Tuning a minibinder against cystatin-B

A tyrosine sits on a strand of the target, cystatin-B, forming a hydrophobic patch with an isoleucine and a leucine. A glutamate-bearing loop and the start of a helix lie alongside it. All structures and binding effects described here are computed, and none has been measured.

Target sequence: MCDIGGWTTEESVTPEVTNICLEVKSDIEEKAGDNFEVYIPLSFASHIVAGTNYVVKVYVGVNKCVHAMIFQALPCNGGELTVNGVQHPKTASEPLIPFDD

Starting binder: SKEKERMARKIMRGLKHTFDMILQHVRLAKISEEEALDFEKIVVARDKKEARQLIIAKEVIKKINKEIKKFRKRLKKAKKEGEAYLKKLNQ

Co-folded model of the target and the binder:
């Protein structure tokens, strides 16, 4: 069941979403202002809008997570990934809610 | 009920994938056994909460508990592999 506004509820990562997180790791590190030796994607929600918006929760060690907003363009537009925002530090228990910078 | 069964399979697939990622970090000595157990608690609590909302909750919880037992066995092995990996790097 999607939330109002078309976002899915938070769910455990899939291999596909994990790969997305890994591809944008350096972009997430740049916006977070840190380099993450520990980087374990945990969960996500998504929203389809001529492409797909993702909000993801990634564990980055020392009981801290990052939340990131990622946009994946449609294949016909190249399928490029863009990191639109990062929140760091977060705790693992904080709810994963789509956000604007 | 077919929707509930799909949700149960999704929960189990996500749990297994997350456990595999945690174990890989332990094998590479990137996280400790203690951190991995802390993660198990967080992931399991979320998945059990979601499972309890299903008509077949008892069956899903039983499967989650079985995966926890498997995870803990694999974690002990992954810890030894991580220790061996660190010794190799220090040669």
């Amino acid at each position: 069941m999607c939330d109002i506004g078309g976002w899915t509820t938070e769910e455990s990562v899939t291999p596909e979403v994990t790969n997305i997180c890994l591809e944008v790791k350096s972009d997430i590190e740049e916006k977070a202002g840190d380099n993450f030796e520990v980087y374990i994607p945990l969960s996500f929600a998504s929203h389809i809008v001529a492409g797909t918006n993702y909000v993801v929760k990634v564990y980055v060690g020392v009981n801290k997570c990052v939340h990131a907003m990622i946009f994946q363009a449609l294949p016909c537009n190249g399928g490029e990934l863009t990191v639109n925002g990062v929140q760091h530090p977060k705790t693992a228990s904080e709810p994963l809610i789509p956000f604007d910078d | 009920s077919k929707e509930k069964e799909r949700m149960a399979r999704k929960i189990m697939r996500g749990l297994k994938h997350t456990f595999d990622m945690i174990l890989q970090h332990v094998r590479l000595a990137k996280i400790s056994e203690e951190e991995a157990l802390d993660f198990e608690k967080i992931v399991v609590a979320r998945d059990k909460k979601e499972a309890r909302q299903l008509i077949i909750a008892k069956e899903v919880i039983k499967k989650i508990n079985k995966e926890i037992k498997k995870f803990r066995k694999r974690l002990k092995k992954a810890k030894k592999e991580g220790e061996a990996y660190l010794k190799k790097l220090n040669q």

On the starting binder's first helix, K10 forms a salt bridge with target E11, H17 lies against target V13, T14, P15 and T18, and M21 and H25 reach target I40. Binder I31, in the connecting loop, touches target V38. On the second helix, E35 and F39 meet the tyrosine, target Y59, while R46 pairs with target E10. Each step mutates the running best, initially this design, and is compared with it.

Step 1. G14N leaves the design an about equally good binder in the prediction. The glycine, on the first helix, only grazes target S12 and V13. Asparagine rests against both, reaches target T14 and hydrogen bonds to the backbone of S12. These contacts may only repay the cost of taking water away from the amide. The mutation is not kept.

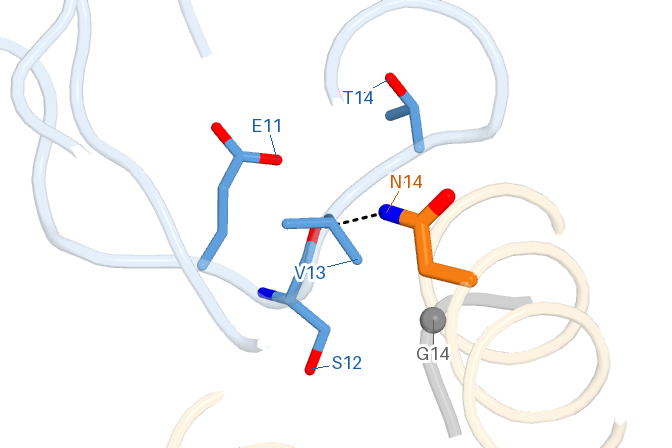
G14N beside target E11, S12, V13 and T14, with the old side chain in gray, the new one in orange and target residues in blue. In every panel, a dashed line is a polar contact in that particular model; the text follows the consensus of the predictions, so the two can differ.

Step 2. As long as K10Y is included, the binder is expected to underperform the running best. Tyrosine cannot replace the lysine's salt bridge to target E11. The variant cannot be placed reliably on the target, so it is unclear whether the lost charge or the bulky ring is responsible. K10 stays.

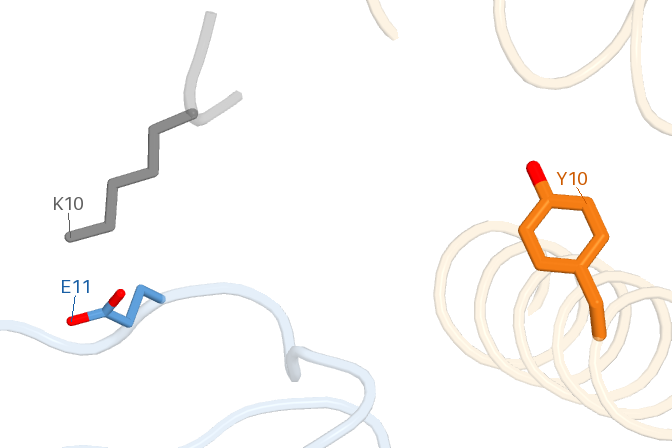
K10Y near target E11, with the variant laid onto the earlier design's pose.

Step 3. Our model estimates that K10E makes little difference to binding. The salt bridge to target E11 goes, and the new glutamate sits near the like charge of target E16. Elsewhere, binder R13, I22 and E50 gain contacts while H17 and M21 lose some, which may even things out. The salt bridge thus seems dispensable, but with no gain on offer, K10 remains.

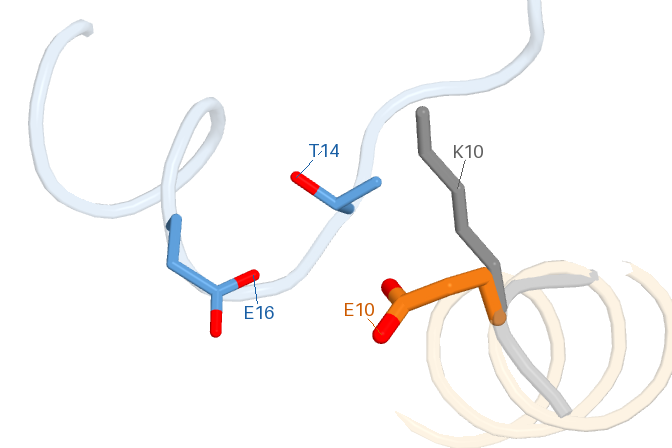
K10E with target T14 and E16, the old binder laid onto the new pose.

Step 4. T18F leaves the binder with weaker predicted binding. This first-helix threonine makes only glancing contact with target S12, V13 and L42. No dependable pose emerges for phenylalanine, though one plausible reading is that the gap is too narrow for a ring. The mutation is dropped.

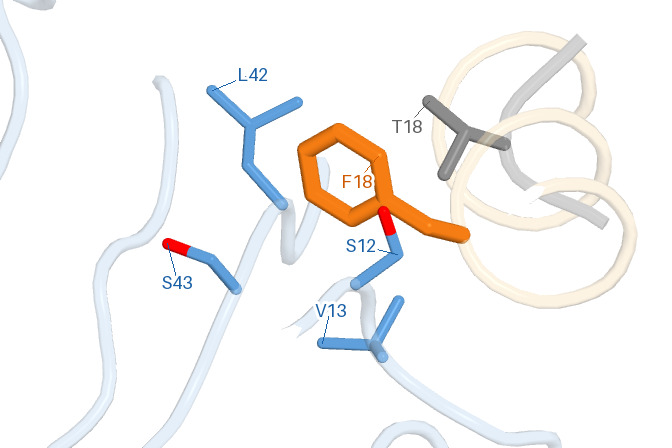
T18F overlaid on the earlier design's pose, near target S12, V13, L42 and S43.

Step 5. With T18S included, the binder is expected to outbind the running best. Serine lacks the threonine's methyl group and makes no lasting contact with the target, but binder I22, a helical turn away, now touches target I40. A smaller side chain may help by letting its neighbours settle against the surface. T18S is carried forward.

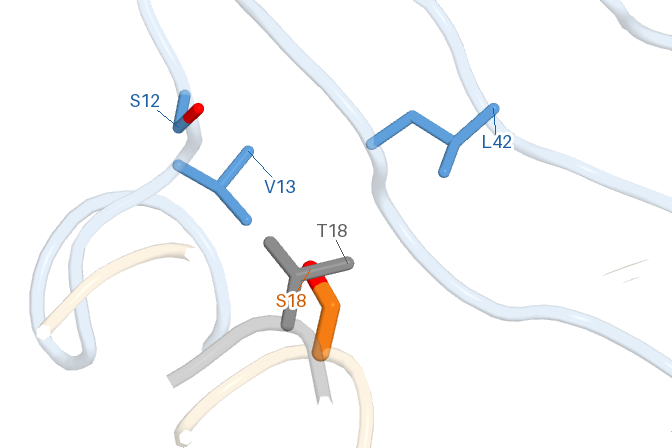
T18S with target S12, V13 and L42.

Step 6. Our model estimates that M21L/R46L boosts binding. On the first helix, L21 keeps the methionine's contact with target T18 but gives up I40 and P41. On the second, R46's hydrogen bonds to target S12 and the backbone of L42 give way to a leucine lying against target E10. Among other shifts, binder I31 gains contact with target I40 as I22 loses it, and binder E35 loses a hydrogen bond to the backbone of target V62. This step alone cannot divide the credit, and both mutations are kept.

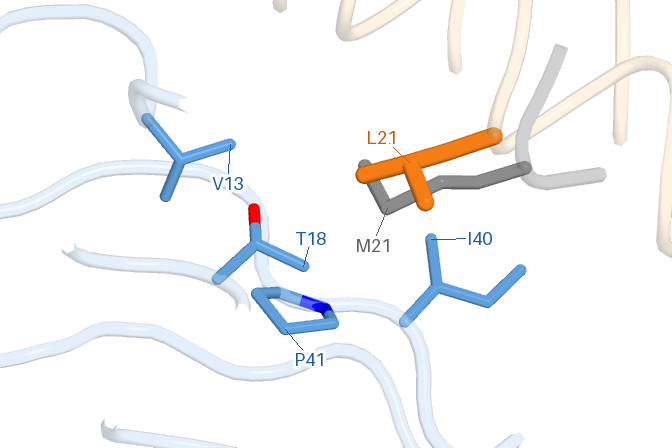
M21L with target V13, T18, I40 and P41.

Step 7. G14N, tried on this new background, leaves the design a stronger predicted binder. Where glycine skims target S12 and V13, asparagine now leans on target T14, without the hydrogen bond of step 1. The intervening mutations may have changed how the helix sits, so a substitution that is neutral once can be worth retesting. N14 joins the running best.

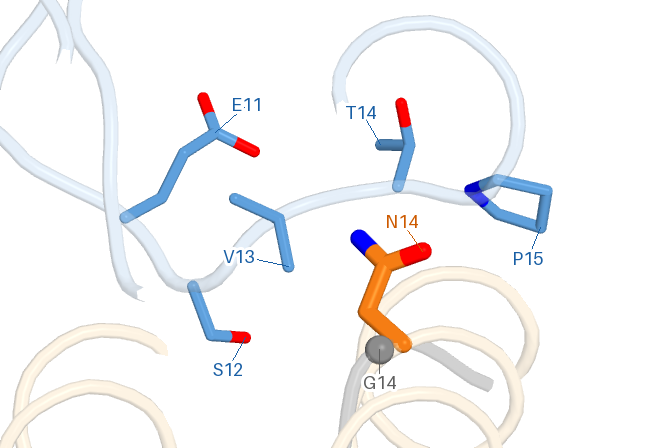
G14N alongside the target stretch from E11 to P15.

Step 8. As long as L46R is included, the binder is predicted to fall far short of the running best. Leucine simply rests on target E10, whereas arginine forms a salt bridge with it and touches E11, but also approaches the positive charge of target K57. Stripping water from a charged group may cost more than the bridge returns, with repulsion adding to the penalty. This reversal suggests that R46L matters in step 6, and L46 stays.

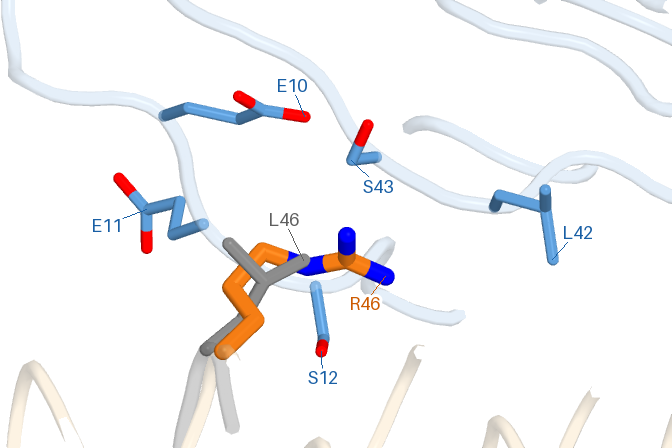
L46R among target E10, E11, S12, L42 and S43.

Step 9. Our model estimates that I31Y greatly diminishes binding. From the binder's loop, isoleucine fits against target V38 and I40, a natural match of branched hydrophobic side chains. Tyrosine is longer and has a polar tip, so it may not fit there, although the variant's pose is too uncertain to tell. I31 is retained.

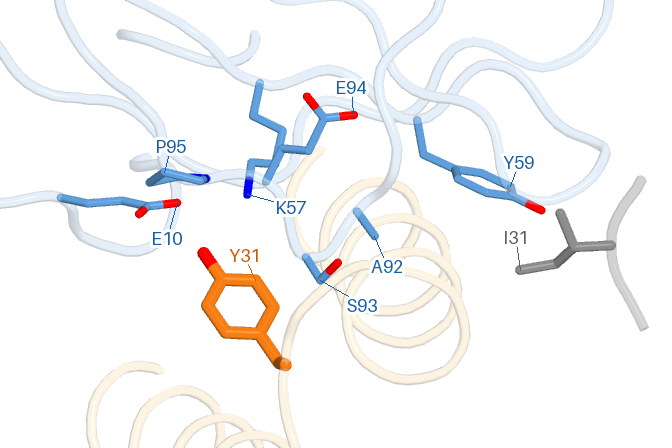
I31Y laid onto the earlier design's pose, with target E10, K57, Y59 and A92 to P95.

Step 10. H17W leaves the design a far weaker binder in the model. Like the histidine, tryptophan reaches from the first helix to target V13, T14, P15 and T18 and hydrogen bonds to T18. The contacts therefore do not explain the loss, and keeping the same partners is no guarantee of an equal fit. H17 stays.

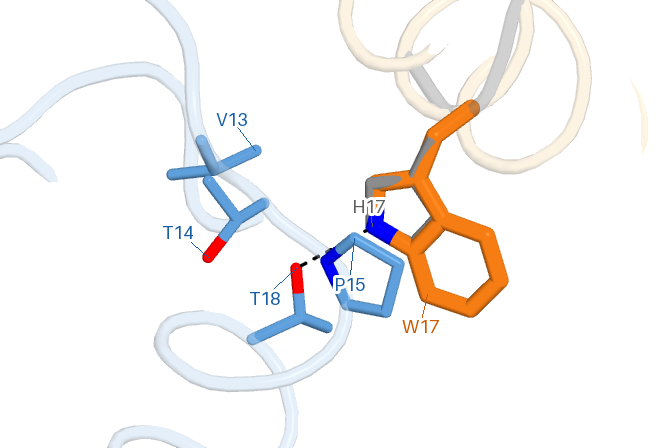
H17W against target V13, T14, P15 and T18.

Step 11. With E35L in place, the binder is expected to trail the running best by a wide margin. The second-helix glutamate lies against target Y59 and hydrogen bonds to it. Leucine cannot make that bond, and the model finds no trustworthy pose for the variant. The tyrosine seems to need a polar partner here, and E35 is kept.

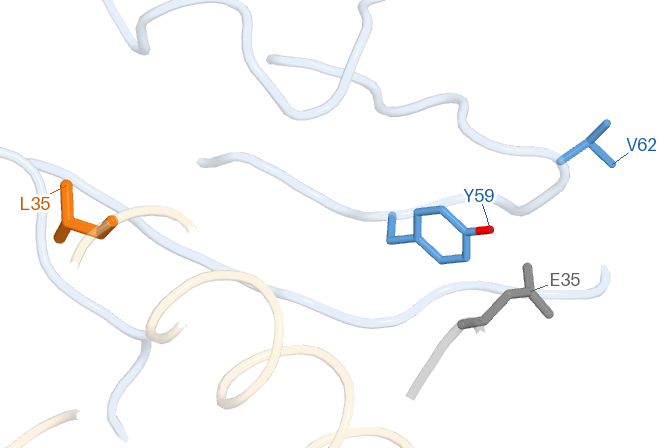
E35L near target Y59 and V62, superimposed on the earlier design's pose.

Step 12. Our model estimates that F39L strengthens binding. Phenylalanine on the second helix covers target I40, L42 and Y59, while leucine touches only L42 and Y59. Meanwhile binder H25 gains contact with target V38, and E35 recovers its hydrogen bond to the backbone of target V62. The smaller hydrophobic residue probably lets these neighbours seat better. F39L is carried forward.

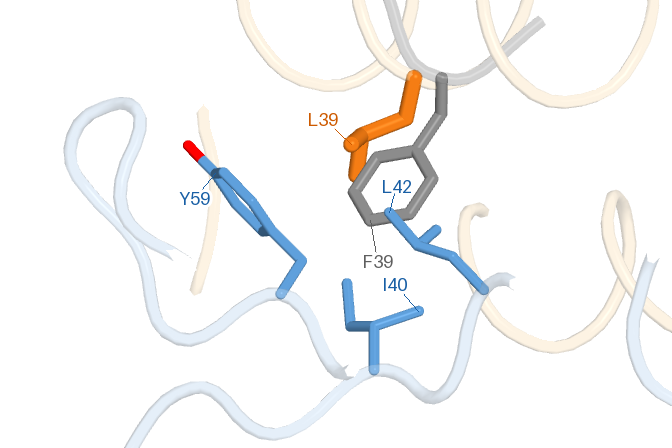
F39L over target I40, L42 and Y59.

Step 13. L21M leaves the binder's predicted affinity about where it was. Both side chains rest on target T18, and the only added contact is between binder L46 and target S12. Either hydrophobic residue appears to serve, which again points to R46L as the main contributor in step 6. The running best keeps L21.

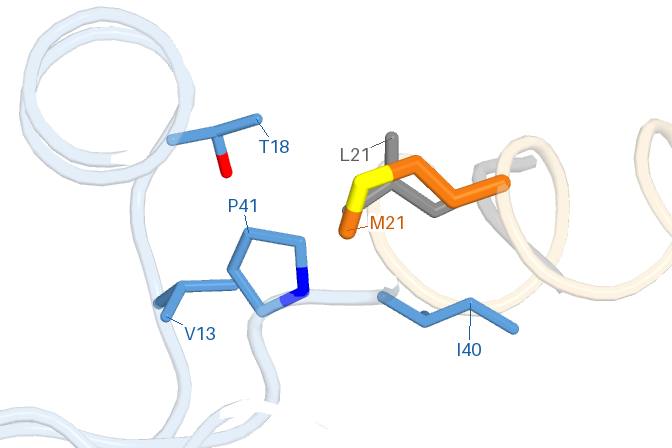
L21M with target V13, T18, I40 and P41.

Step 14. As long as L21M/L46R is included, the binder is expected to underperform the running best. Methionine touches target I40 as well as T18, while binder I31 loses its hold on I40. Arginine bridges to target E10 and spreads over E11, S12 and S43, again close to target K57. Since L21M alone is neutral, arginine is the likelier cause. Neither mutation is kept.

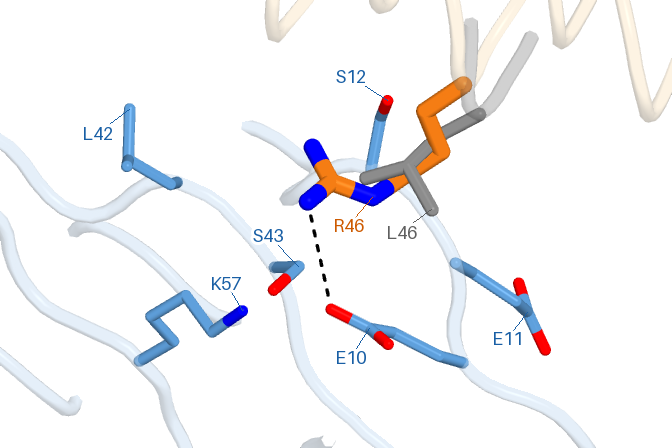
L46R with target E10, E11, S12, L42, S43 and K57.

Step 15. Our model estimates that L46K diminishes binding. Lysine adds a salt bridge to target E10 and touches E11 and S43, while binder N14 loses contact with target T14. No close approach to target K57 appears, so that repulsion cannot explain every loss at this position. The cost of partly burying a long, charged side chain would fit both lysine and arginine. L46 remains.

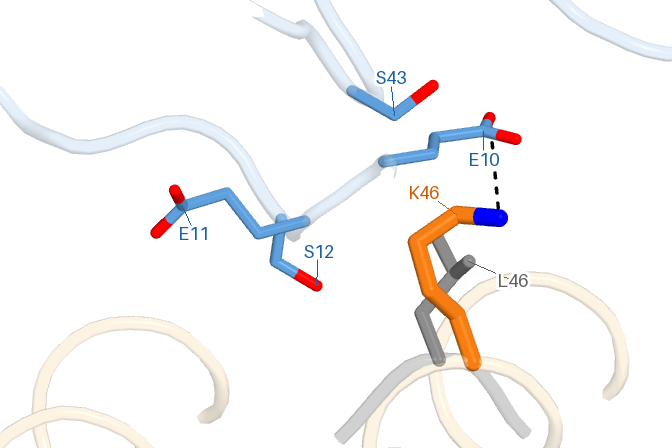
L46K with target E10, E11, S12 and S43.

Step 16. S18N/E35F leaves the design a much weaker predicted binder. Asparagine adds bulk where serine only brushes target S12 and V13, and phenylalanine cannot make the glutamate's hydrogen bonds to target Y59 and the V62 backbone. Earlier steps make either a plausible cause, and with no reliable pose or separate test, neither can be singled out. Both are discarded.

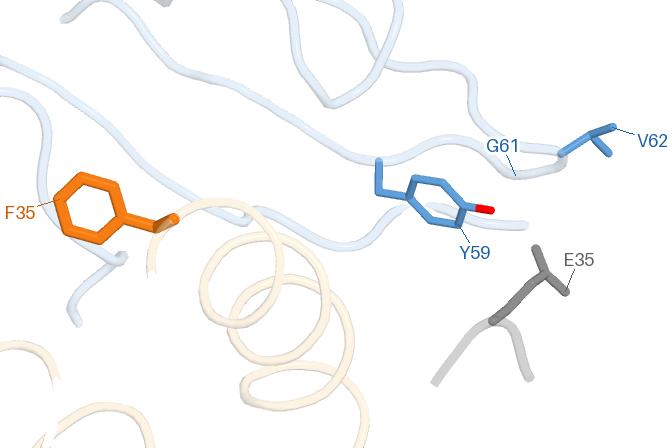
E35F set onto the earlier design's pose, near target Y59, G61 and V62.

The best design overall is the one from step 12, carrying G14N/T18S/M21L/F39L/R46L. It is predicted to bind far better than the start, and its interface is modelled with confidence.

Final binder: SKEKERMARKIMRNLKHSFDLILQHVRLAKISEEEALDLEKIVVALDKKEARQLIIAKEVIKKINKEIKKFRKRLKKAKKEGEAYLKKLNQ

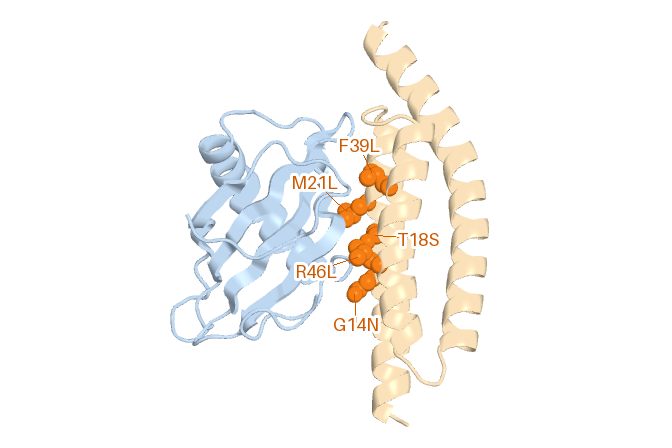
The whole final complex, with the target in pale blue, the binder in pale orange and side chains that differ from the start as orange spheres.

On the binder's first helix, the predictions favor histidine at 17 against target V13, T14, P15 and T18, a small serine at 18, and leucine or methionine at 21. Asparagine at 14, touching target T14, helps once T18S/M21L/R46L is present. Position 10 accepts either lysine or glutamate. Target V38 and I40 are covered by binder H25, which is never varied, and by the loop's I31, where the compact aliphatic side chain is strongly preferred to tyrosine.

On the second helix, the predictions favor glutamate at 35 to hydrogen bond with target Y59 and the V62 backbone, leucine at 39 on target L42 and Y59, and leucine at 46 against target E10. They argue against leucine at 35, against the large aromatics tried at 10, 17, 18 and 31, and against a positive charge at 46, even though it forms a salt bridge. In these models, cystatin-B generally rewards modestly sized side chains that sit well together over larger ones that reach more partners.